The target is the NPCBM-associated NEW3 domain of alpha-galactosidase from Pyrobaculum.

Target sequence: MIANAQVATPSMQQSSFNVGVSYSPPYIYPGSIVQLYITVISIQPVPNLYIDINSSFKVLTGSTIQIKQISPGTPATFTAVIQVPLDARPGYYTIKVVTYTLMYSAESSINVEVLPFDFSSFVVARPMAYLPGQPVQLPVLVFNPTAGYIRARVAINGSAVSQNLNSSFPCDTLSPPRSNSTCFSKLHDT

Starting minibinder: MLKLKMTIELEKDGKPIIKLTIDVEIDDGKETFKRKIITGEDGKKYLVEIYNLDDDVIIEFTRILE

The predicted pose of the binder on its target:
Amino acid sequence: MIANAQVATPSMQQSSFNVGVSYSPPYIYPGSIVQLYITVISIQPVPNLYIDINSSFKVLTGSTIQIKQISPGTPATFTAVIQVPLDARPGYYTIKVVTYTLMYSAESSINVEVLPFDFSSFVVARPMAYLPGQPVQLPVLVFNPTAGYIRARVAINGSAVSQNLNSSFPCDTLSPPRSNSTCFSKLHDT
Amino acid sequence: MLKLKMTIELEKDGKPIIKLTIDVEIDDGKETFKRKIITGEDGKKYLVEIYNLDDDVIIEFTRILE
């Protein structure tokens, strides 16, 4: 899961906590989805902690993470999801993670190497709440790494404990060169 | 628990270039990570990584270049 890790050093203040940052997957390309793992450890209780992600990559989730408290002595791990720009050139990019309270802050940086593009794609599903009869919406993003158009078709079928979910509208889209295409697949109960 | 079967087809110039089917289980409220290699219907191998993260389920697949 975690491929690369870099030790972060607090830079601004007397630190009451230490922060480590790592990411997955290990091989990153233009358009890739990257999961950041942010580990915080403190010798004292830390209430009302905030974690900000500062990056040229698009932050999909966790741009600001609010934590009510960190228990002393036990590492706590938090996550954020970012996307490498579709037009990113290969090379190294810095992601800065700022972790702070009213009294203290720590700043951590990691480098992410973006490799010459390959093919990758992803689905993000966000089941907000289960209400009886509510459909599940699943956005689909497809990265087209080629110099030409690609037609993308994603069909989704599913089941839950007491119901069958069937796709009432599959994602079917024409993806421009070197870009993401997004559409929704909607599942309904039957 | 939500079980999904996703079929993903990509086509260029009328020719299929990717076809694979992914089985996903979404377990509400649990953060998990699953990694597996599957063979698509196109005969090629894919690294599939599935992340359950708070309110998000992220499924990434990458074609193996051998």
């Amino acid at each position: 899961m975690i491929a690369n890790a870099q030790v972060a050093t607090p830079s601004m203040q007397q630190s009451s906590f230490n922060v480590g940052v790592s990411y997955s997957p290990p091989y990153i390309y233009p358009g890739s989805i990257v999961q950041l793992y942010i580990t915080v450890i403190s010798i004292q209780p830390v209430p009302n902690l905030y974690i900000d992600i500062n990056s040229s990559f698009k932050v999909l989730t966790g741009s600001t993470i609010q934590i009510k408290q960190i228990s002393p002595g036990t590492p706590a791990t938090f996550t954020a999801v970012i996307q490498v720009p579709l037009d990113a050139r290969p090379g190294y990019y810095t992601i800065k993670v700022v972790t702070y309270t009213l009294m203290y802050s720590a700043e951590s940086s990691i480098n992410v190497e973006v490799l010459p593009f390959d093919f990758s794609s992803f689905v993000v599903a966000r089941p907000m709440a289960y209400l009886p009869g509510q459909p599940v919406q699943l956005p689909v993003l497809v990265f087209n790494p080629t110099a030409g158009y690609i037609r993308a078709r994603v069909a989704i079928n599913g089941s839950a404990v007491s119901q069958n979910l069937n796709s009432s509208f599959p994602c079917d889209t024409l993806s421009p060169p070197r870009s993401n295409s997004t559409c929704f697949s909607k599942l309904h109960d039957t | 628990m939500l079980k999904l079967k996703m079929t993903i087809e990509l086509e260029k110039d009328g020719k299929p270039i990717i076809k694979l089917t992914i089985d996903v289980e979404i377990d509400d409220g649990k953060e998990t990570f699953k990694r597996k290699i599957i063979t698509g219907e196109d005969g090629k191998k894919y690294l599939v990584e599935i992340y359950n993260l708070d309110d998000d389920v992220i499924i990434e697949f990458t074609r193996i270049l051998e």

All structures and binding outcomes here come from computational prediction, not from measurement.

## Candidate 1: position 7

The first swap puts leucine in place of the binder's Thr7, which makes a backbone hydrogen bond with target Ala155. Predicted binding is essentially unchanged, so the starting design remains the reference, the best so far. Leucine keeps the bond, as expected for a contact that needs only main-chain atoms.

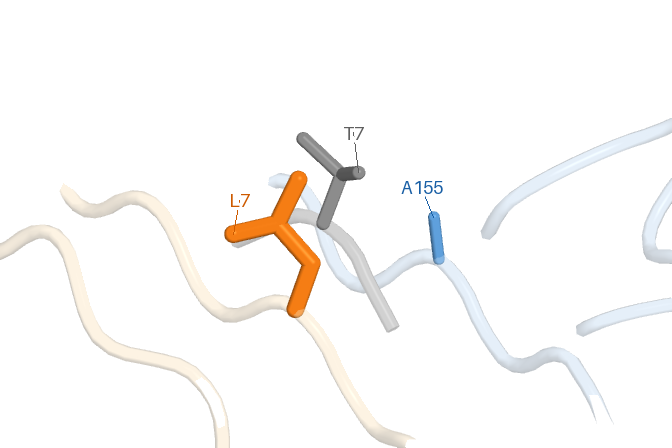
Leucine in place of Thr7 beside target Ala155, with the old side chain gray, the new one orange and target residues blue. Only one of the repeated predictions is pictured each time, with dashes for its possible hydrogen bonds; only those that persist from model to model count as bonds in the text.

## Candidate 2: position 62

Asparagine goes in place of the binder's Thr62, which only grazes target Phe119 and Ser120. Predicted binding is improved, and this becomes the reference. Asn62 rests against target Phe117 and hydrogen-bonds to Ser120, while binder Arg63 gains a backbone bond with target Asp118. The amide probably reaches a polar partner that the shorter threonine could not use well.

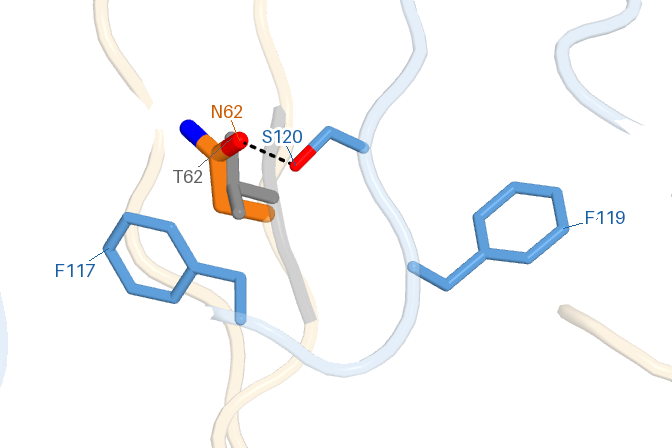
Asparagine in place of Thr62 near target Phe117, Phe119 and Ser120, with the old binder overlaid on the new pose.

## Candidate 3: positions 4 and 18

The binder takes asparagine in place of Leu4 and histidine in place of Ile18, residues that lie against target Ile156 and Phe119 respectively. Predicted binding is greatly reduced. Both replacements keep those partners, though binder Leu2 loses target Ala160 and binder Arg63 loses target Phe119. Polar groups may be costly at one of these hydrophobic sites, but this pair cannot show which.

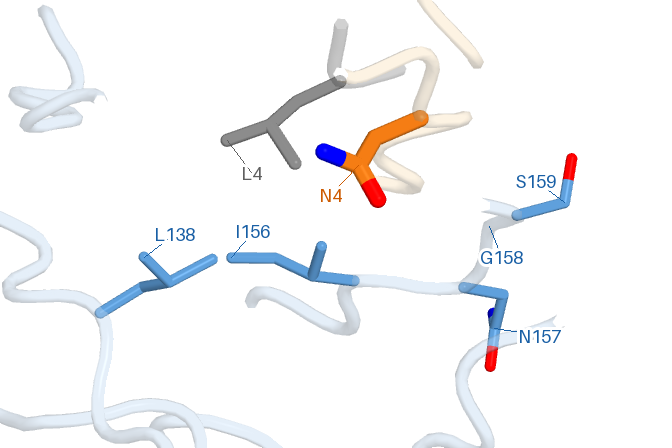
Asparagine in place of Leu4, with target Leu138 and Ile156 through Ser159.

## Candidate 4: position 3

Here asparagine stands in place of the binder's Lys3, whose backbone pairs with target Ser159. The swap leaves predicted binding about the same. The pairing survives, suggesting that lysine's charge contributes little.

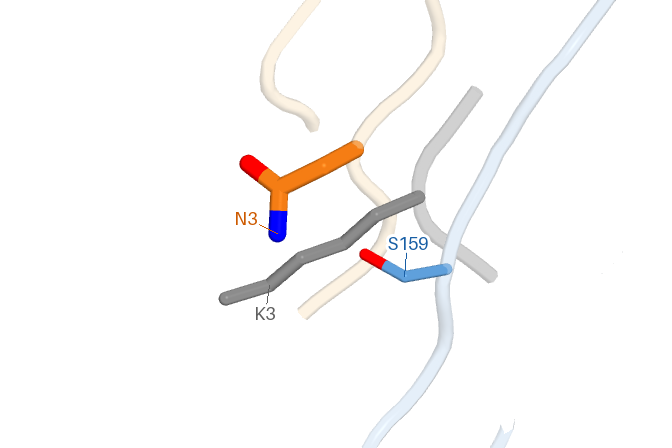
Asparagine in place of Lys3 beside target Ser159.

## Candidate 5: positions 11, 49 and 55

The binder receives serine in place of Glu11, leucine in place of Glu49 and phenylalanine in place of Asp55. Glu11 pairs with the backbone of target Arg151, Glu49 has no consistent partner, and Asp55 brushes target Ala125 through Pro127. Predicted binding is effectively unchanged. Ser11 retains the pairing, while Leu49 only skims target Ile33 and Phe55 stays peripheral. The added hydrophobic groups apparently find little to bury against.

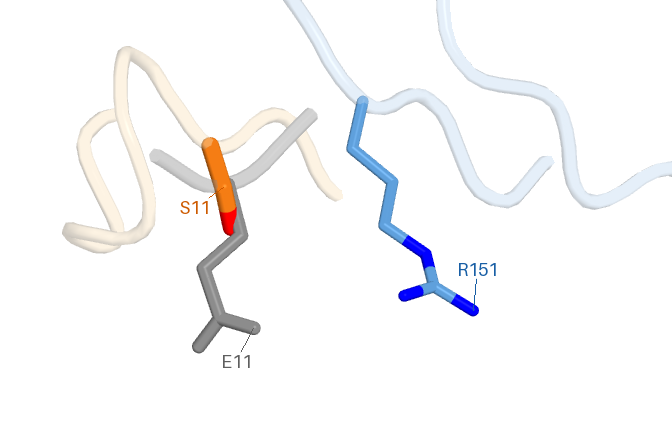
Serine in place of Glu11 beside target Arg151.

## Candidate 6: positions 11, 26 and 65

This binder has glutamine in place of Glu11, leucine in place of Ile26 and phenylalanine in place of Leu65. Glu11 pairs with target Arg151, Ile26 touches target Pro127, and Leu65 lies against target Tyr29 and Asp118, with a backbone bond to Tyr29. There is no clear change in predicted binding. The pose shifts, and Gln11 adds packing against target Arg151 while Leu26 and Phe65 have no lasting contact. Gains and losses may cancel.

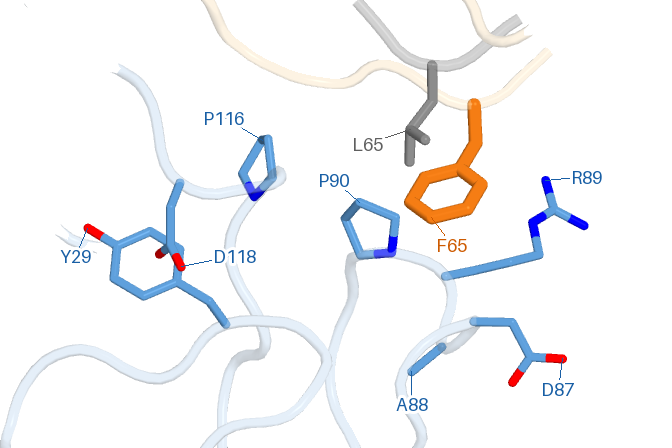
Phenylalanine in place of Leu65, with target residues including Tyr29, Pro116 and Asp118.

## Candidate 7: positions 4, 9 and 60

The binder swaps are serine in place of Leu4, asparagine in place of Glu9 and glutamine in place of Glu60. The old residues respectively touch target Ile156, form a salt bridge and backbone bond with Arg153, and rest on Phe122. Predicted binding again holds level. Ser4 largely withdraws and Asn9 keeps only the backbone bond, while Gln60 meets target Ser32 and bonds to the backbone of Ile33. Either the lost contacts matter little or the new ones compensate.

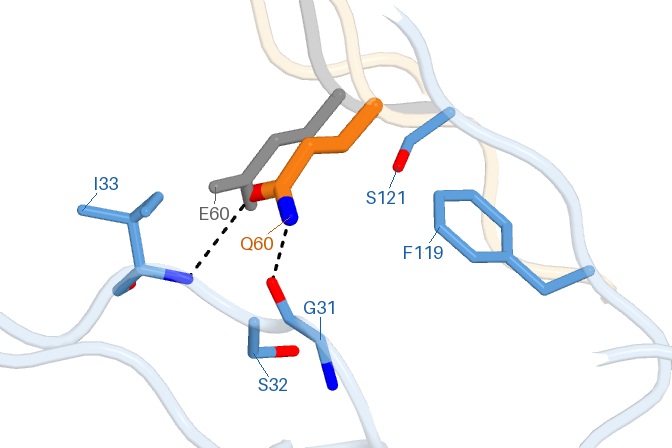
Glutamine in place of Glu60 near target Gly31, Ser32 and Ile33, with the old binder overlaid on the new pose.

## Candidate 8: positions 6 and 35

Phenylalanine goes in place of the binder's Met6, which touches target Ile156, and tryptophan in place of its Arg35, which touches target Leu86. The pair improves predicted binding and becomes the reference. Phe6 spans target Val124 and Ile156, Trp35 lies on target Pro25 and Pro26, and binder Asp13 engages target Gly148 and Tyr149. Aromatic faces suit aliphatic side chains and proline rings, so either swap could be responsible.

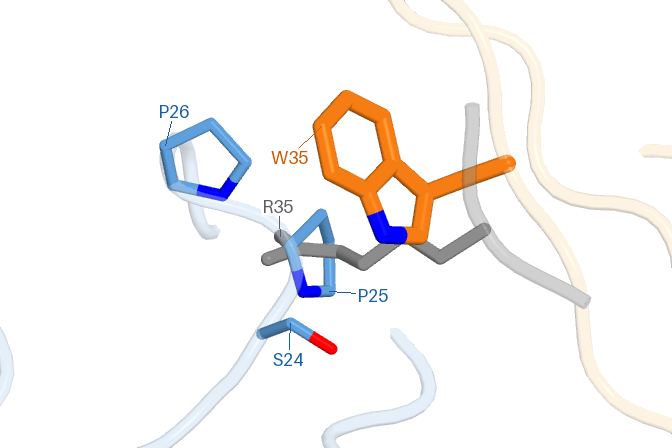
Tryptophan in place of Arg35 near target Ser24, Pro25 and Pro26, with the old binder overlaid on the new pose.

## Candidate 9: positions 56, 60 and 62

The binder now carries glycine in place of Asp56, leucine in place of Glu60 and glutamine in place of Asn62. In the reference, these positions respectively graze target Val124 and Ala125, touch Ser121, and lie against Tyr29 and Phe119. Predicted binding is reduced. The old partners remain and Gln62 adds a hydrogen bond to target Ser32, but binder Glu49 loses its own bond to that serine, and binder Phe33 leaves target Ile33 and Val81. That rearrangement may be the cost, with no single swap implicated.

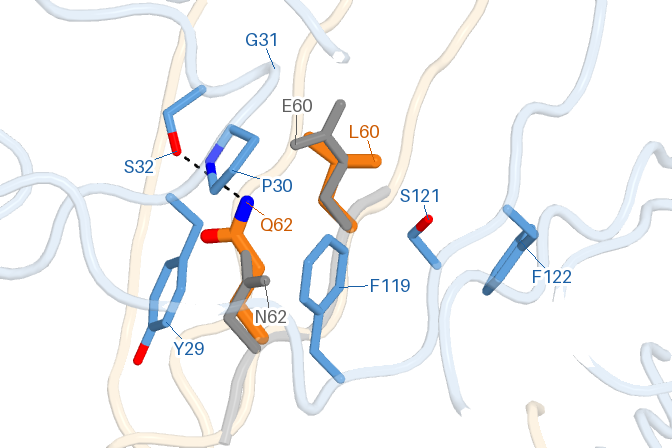
Glutamine in place of Asn62 and leucine in place of Glu60, with target Tyr29, Ser32, Phe119 and Ser121.

## Candidate 10: positions 7, 28 and 60

This binder combines isoleucine in place of Thr7, lysine in place of Asp28 and glutamine in place of Glu60. Thr7 pairs with target Ala155, Asp28 brushes target Arg126, and Glu60 touches target Ser121. With predicted binding improved, all three swaps enter the reference. Ile7 keeps the pairing, Lys28 has no stable partner, and Gln60 hydrogen-bonds to the backbone of target Pro30. Unlike glutamate, glutamine can donate to a carbonyl, which may help, although it brought no net gain in candidate 7.

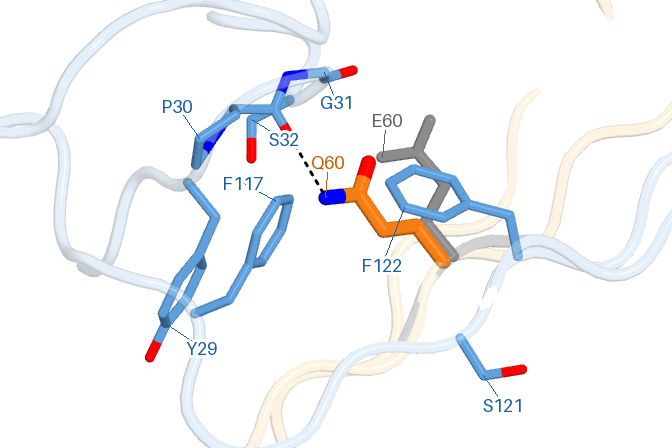
Glutamine in place of Glu60, with target Tyr29 through Ser32, Ser121 and Phe122.

## Candidate 11: positions 13 and 53

The binder gets glutamine in place of Asp13, which touches target Gly148 and bonds to the Tyr149 backbone, and phenylalanine in place of Leu53, which rests on target Leu60. The result is reduced predicted binding. Gln13 only skims target Tyr149, and Phe53 has no steady partner. The larger side chains seem to fit less well, and either loss could matter.

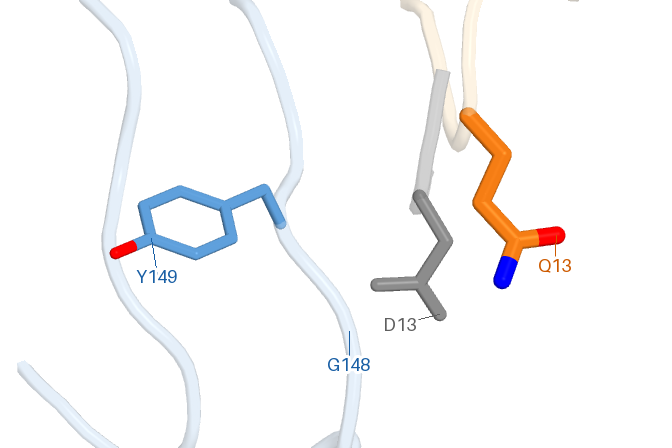
Glutamine in place of Asp13 beside target Gly148 and Tyr149.

## Candidate 12: positions 6, 7 and 60

Three binder positions revert, with methionine in place of Phe6, threonine in place of Ile7 and glutamate in place of Gln60. The outgoing residues contact target Ile156, Ala155 and Pro30 respectively. Predicted binding is sharply reduced. Met6 and Thr7 keep their partners, but Glu60 trades the Pro30 bond for contact with target Phe122, and binder Tyr51 loses its bond to target Gly31. Weaker attachment to that backbone stretch is a plausible cause, though the other reversions may share the cost.

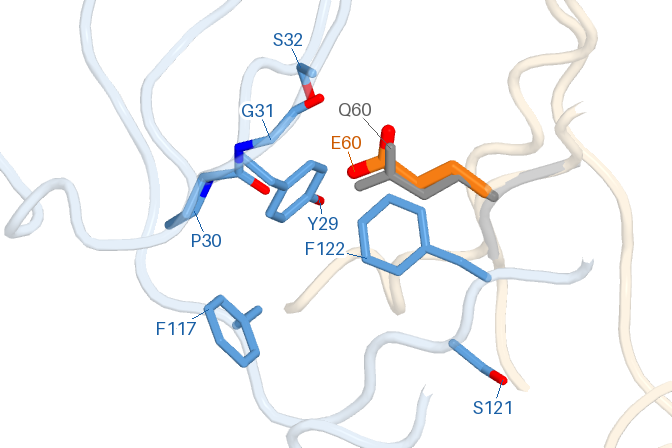
Glutamate in place of Gln60, with target Tyr29 through Ser32, Ser121 and Phe122.

## Candidate 13: positions 6 and 51

The binder takes tryptophan in place of both Phe6, which touches target Ile156, and Tyr51, which lies on target Ile33 and bonds to the Gly31 backbone. Predicted binding is reduced. Trp6 adds contact with target Val154, while Trp51 keeps the packing but loses the hydrogen bond. The missing tyrosine hydroxyl is a reasonable suspect.

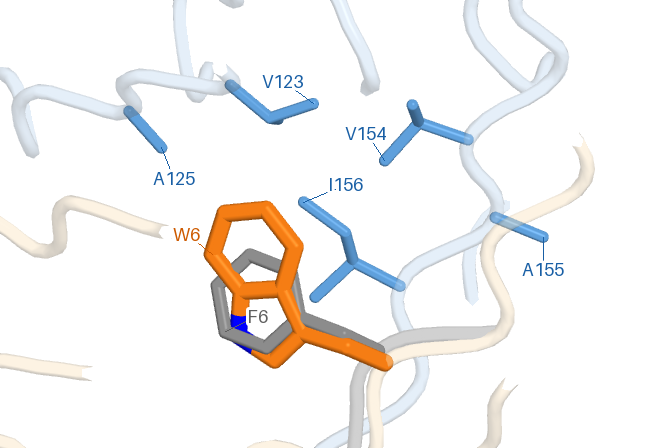
Tryptophan in place of Phe6, with target Val123, Ala125 and Val154 through Ile156.

## Candidate 14: positions 4, 6 and 26

This binder has asparagine in place of Leu4, tryptophan in place of Phe6 and phenylalanine in place of Ile26. Leu4 and Phe6 both touch target Ile156, while Ile26 has no regular contact. Overall, predicted binding is unchanged. On the target, Asn4 adds Asn157, Trp6 adds Val123 and Ala125, and Phe26 reaches Pro127, but the backbone bond to Ser159 disappears. Tolerance of Asn4 and Trp6 here points toward His18 in candidate 3 and Trp51 in candidate 13 as the costly swaps, although the backgrounds differ.

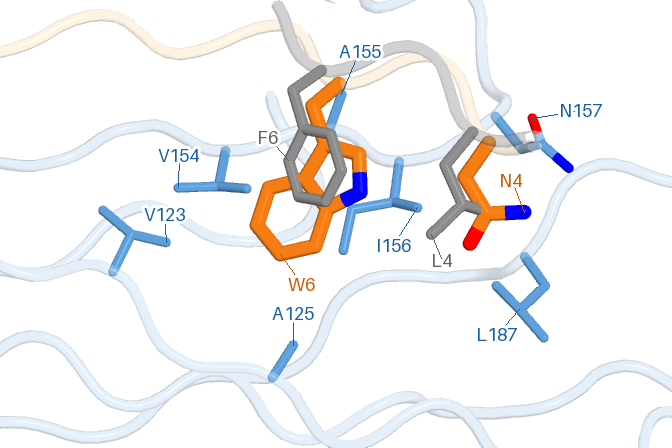
Tryptophan in place of Phe6 and asparagine in place of Leu4, with target Val123, Ala125, Ile156 and Asn157.

## Candidate 15: positions 6 and 51

The binder swaps are methionine in place of Phe6, which touches target Ile156, and leucine in place of Tyr51, which contacts target Gly31 and Ile33. Together they reduce predicted binding. Both keep their hydrophobic partners, but Leu51 cannot bond to target Gly31 through its side chain. This again suggests a role for the hydroxyl, though losing the ring at position 6 may also count.

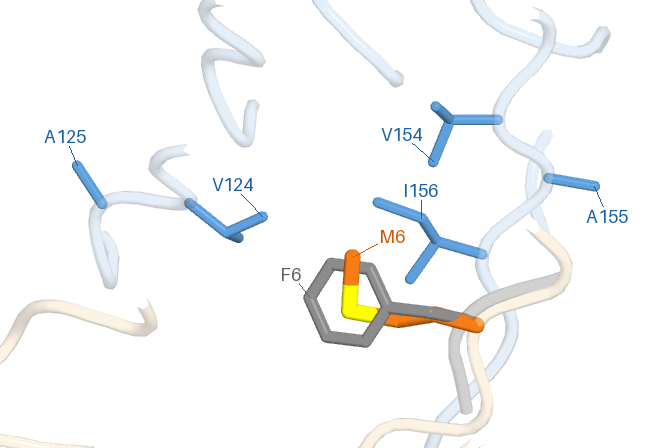
Methionine in place of Phe6, with target Val124, Ala125 and Val154 through Ile156.

## Candidate 16: positions 10 and 64

Glutamine goes in place of the binder's Leu10, which lies against target Phe119 and Ala152, and tryptophan in place of its Ile64, which touches target Tyr27. Predicted binding is reduced. Trp64 keeps its partner, while Gln10 leaves target Phe119, bonds to Ser120 and touches Ile150 and Ala152. Binder Asp13 also loses its backbone pairing with target Tyr149. An amide in this mostly hydrophobic site may unsettle the strand's end, though Trp64 could contribute.

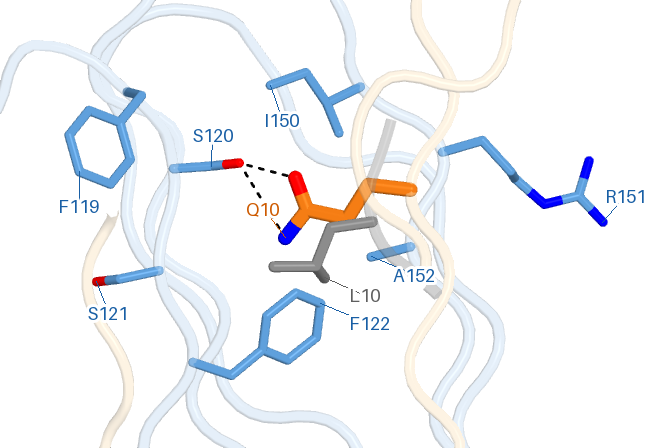
Glutamine in place of Leu10, with target Phe119 through Phe122 and Ile150 through Ala152.

## What the target wants

Candidate 10 is the best overall, with a confidently modelled interface and greatly improved predicted binding over the start. It carries Phe6, Ile7, Lys28, Trp35, Gln60 and Asn62.

Final sequence: MLKLKFIIELEKDGKPIIKLTIDVEIDKGKETFKWKIITGEDGKKYLVEIYNLDDDVIIQFNRILE

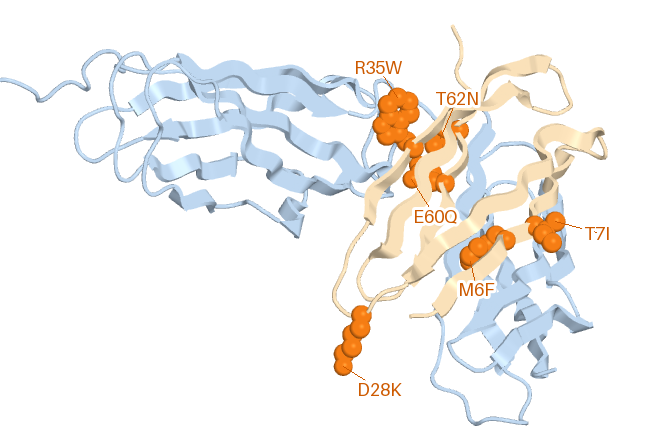
The final complex, with the target pale blue, the binder pale orange and side chains that differ from the start as orange spheres.

The predictions favor a binder whose first strand pairs, through positions 3, 5, 7, 9 and 11, with the target's backbone from Ser159 to Arg151. These contacts tolerate varied side chains. Between them, the favored residues are hydrophobic: phenylalanine at 6 against target Ile156, isoleucine at 8 against Val154, and leucine at 10 against Phe119 and Ala152. Position 4 is more permissive, and aspartate at 13 appears to secure the end at target Tyr149.

On the target's stretch from Pro25 to Ile33, the predictions favor aromatic packing and well-placed hydrogen bonds. Binder Trp35 covers the target's Pro25 and Pro26, binder Tyr51 and Gln60 bond to the backbone at target Gly31 and Pro30, and binder Asn62 rests on target Tyr29. Only Asn62 improves predicted binding as a lone swap, so the other preferences are inferred from combinations.

With the same caution, the predictions argue against polar residues at binder positions 10 and 18, replacing Tyr51, returning to methionine at 6 together with glutamate at 60, and enlarging positions 13 and 53 together.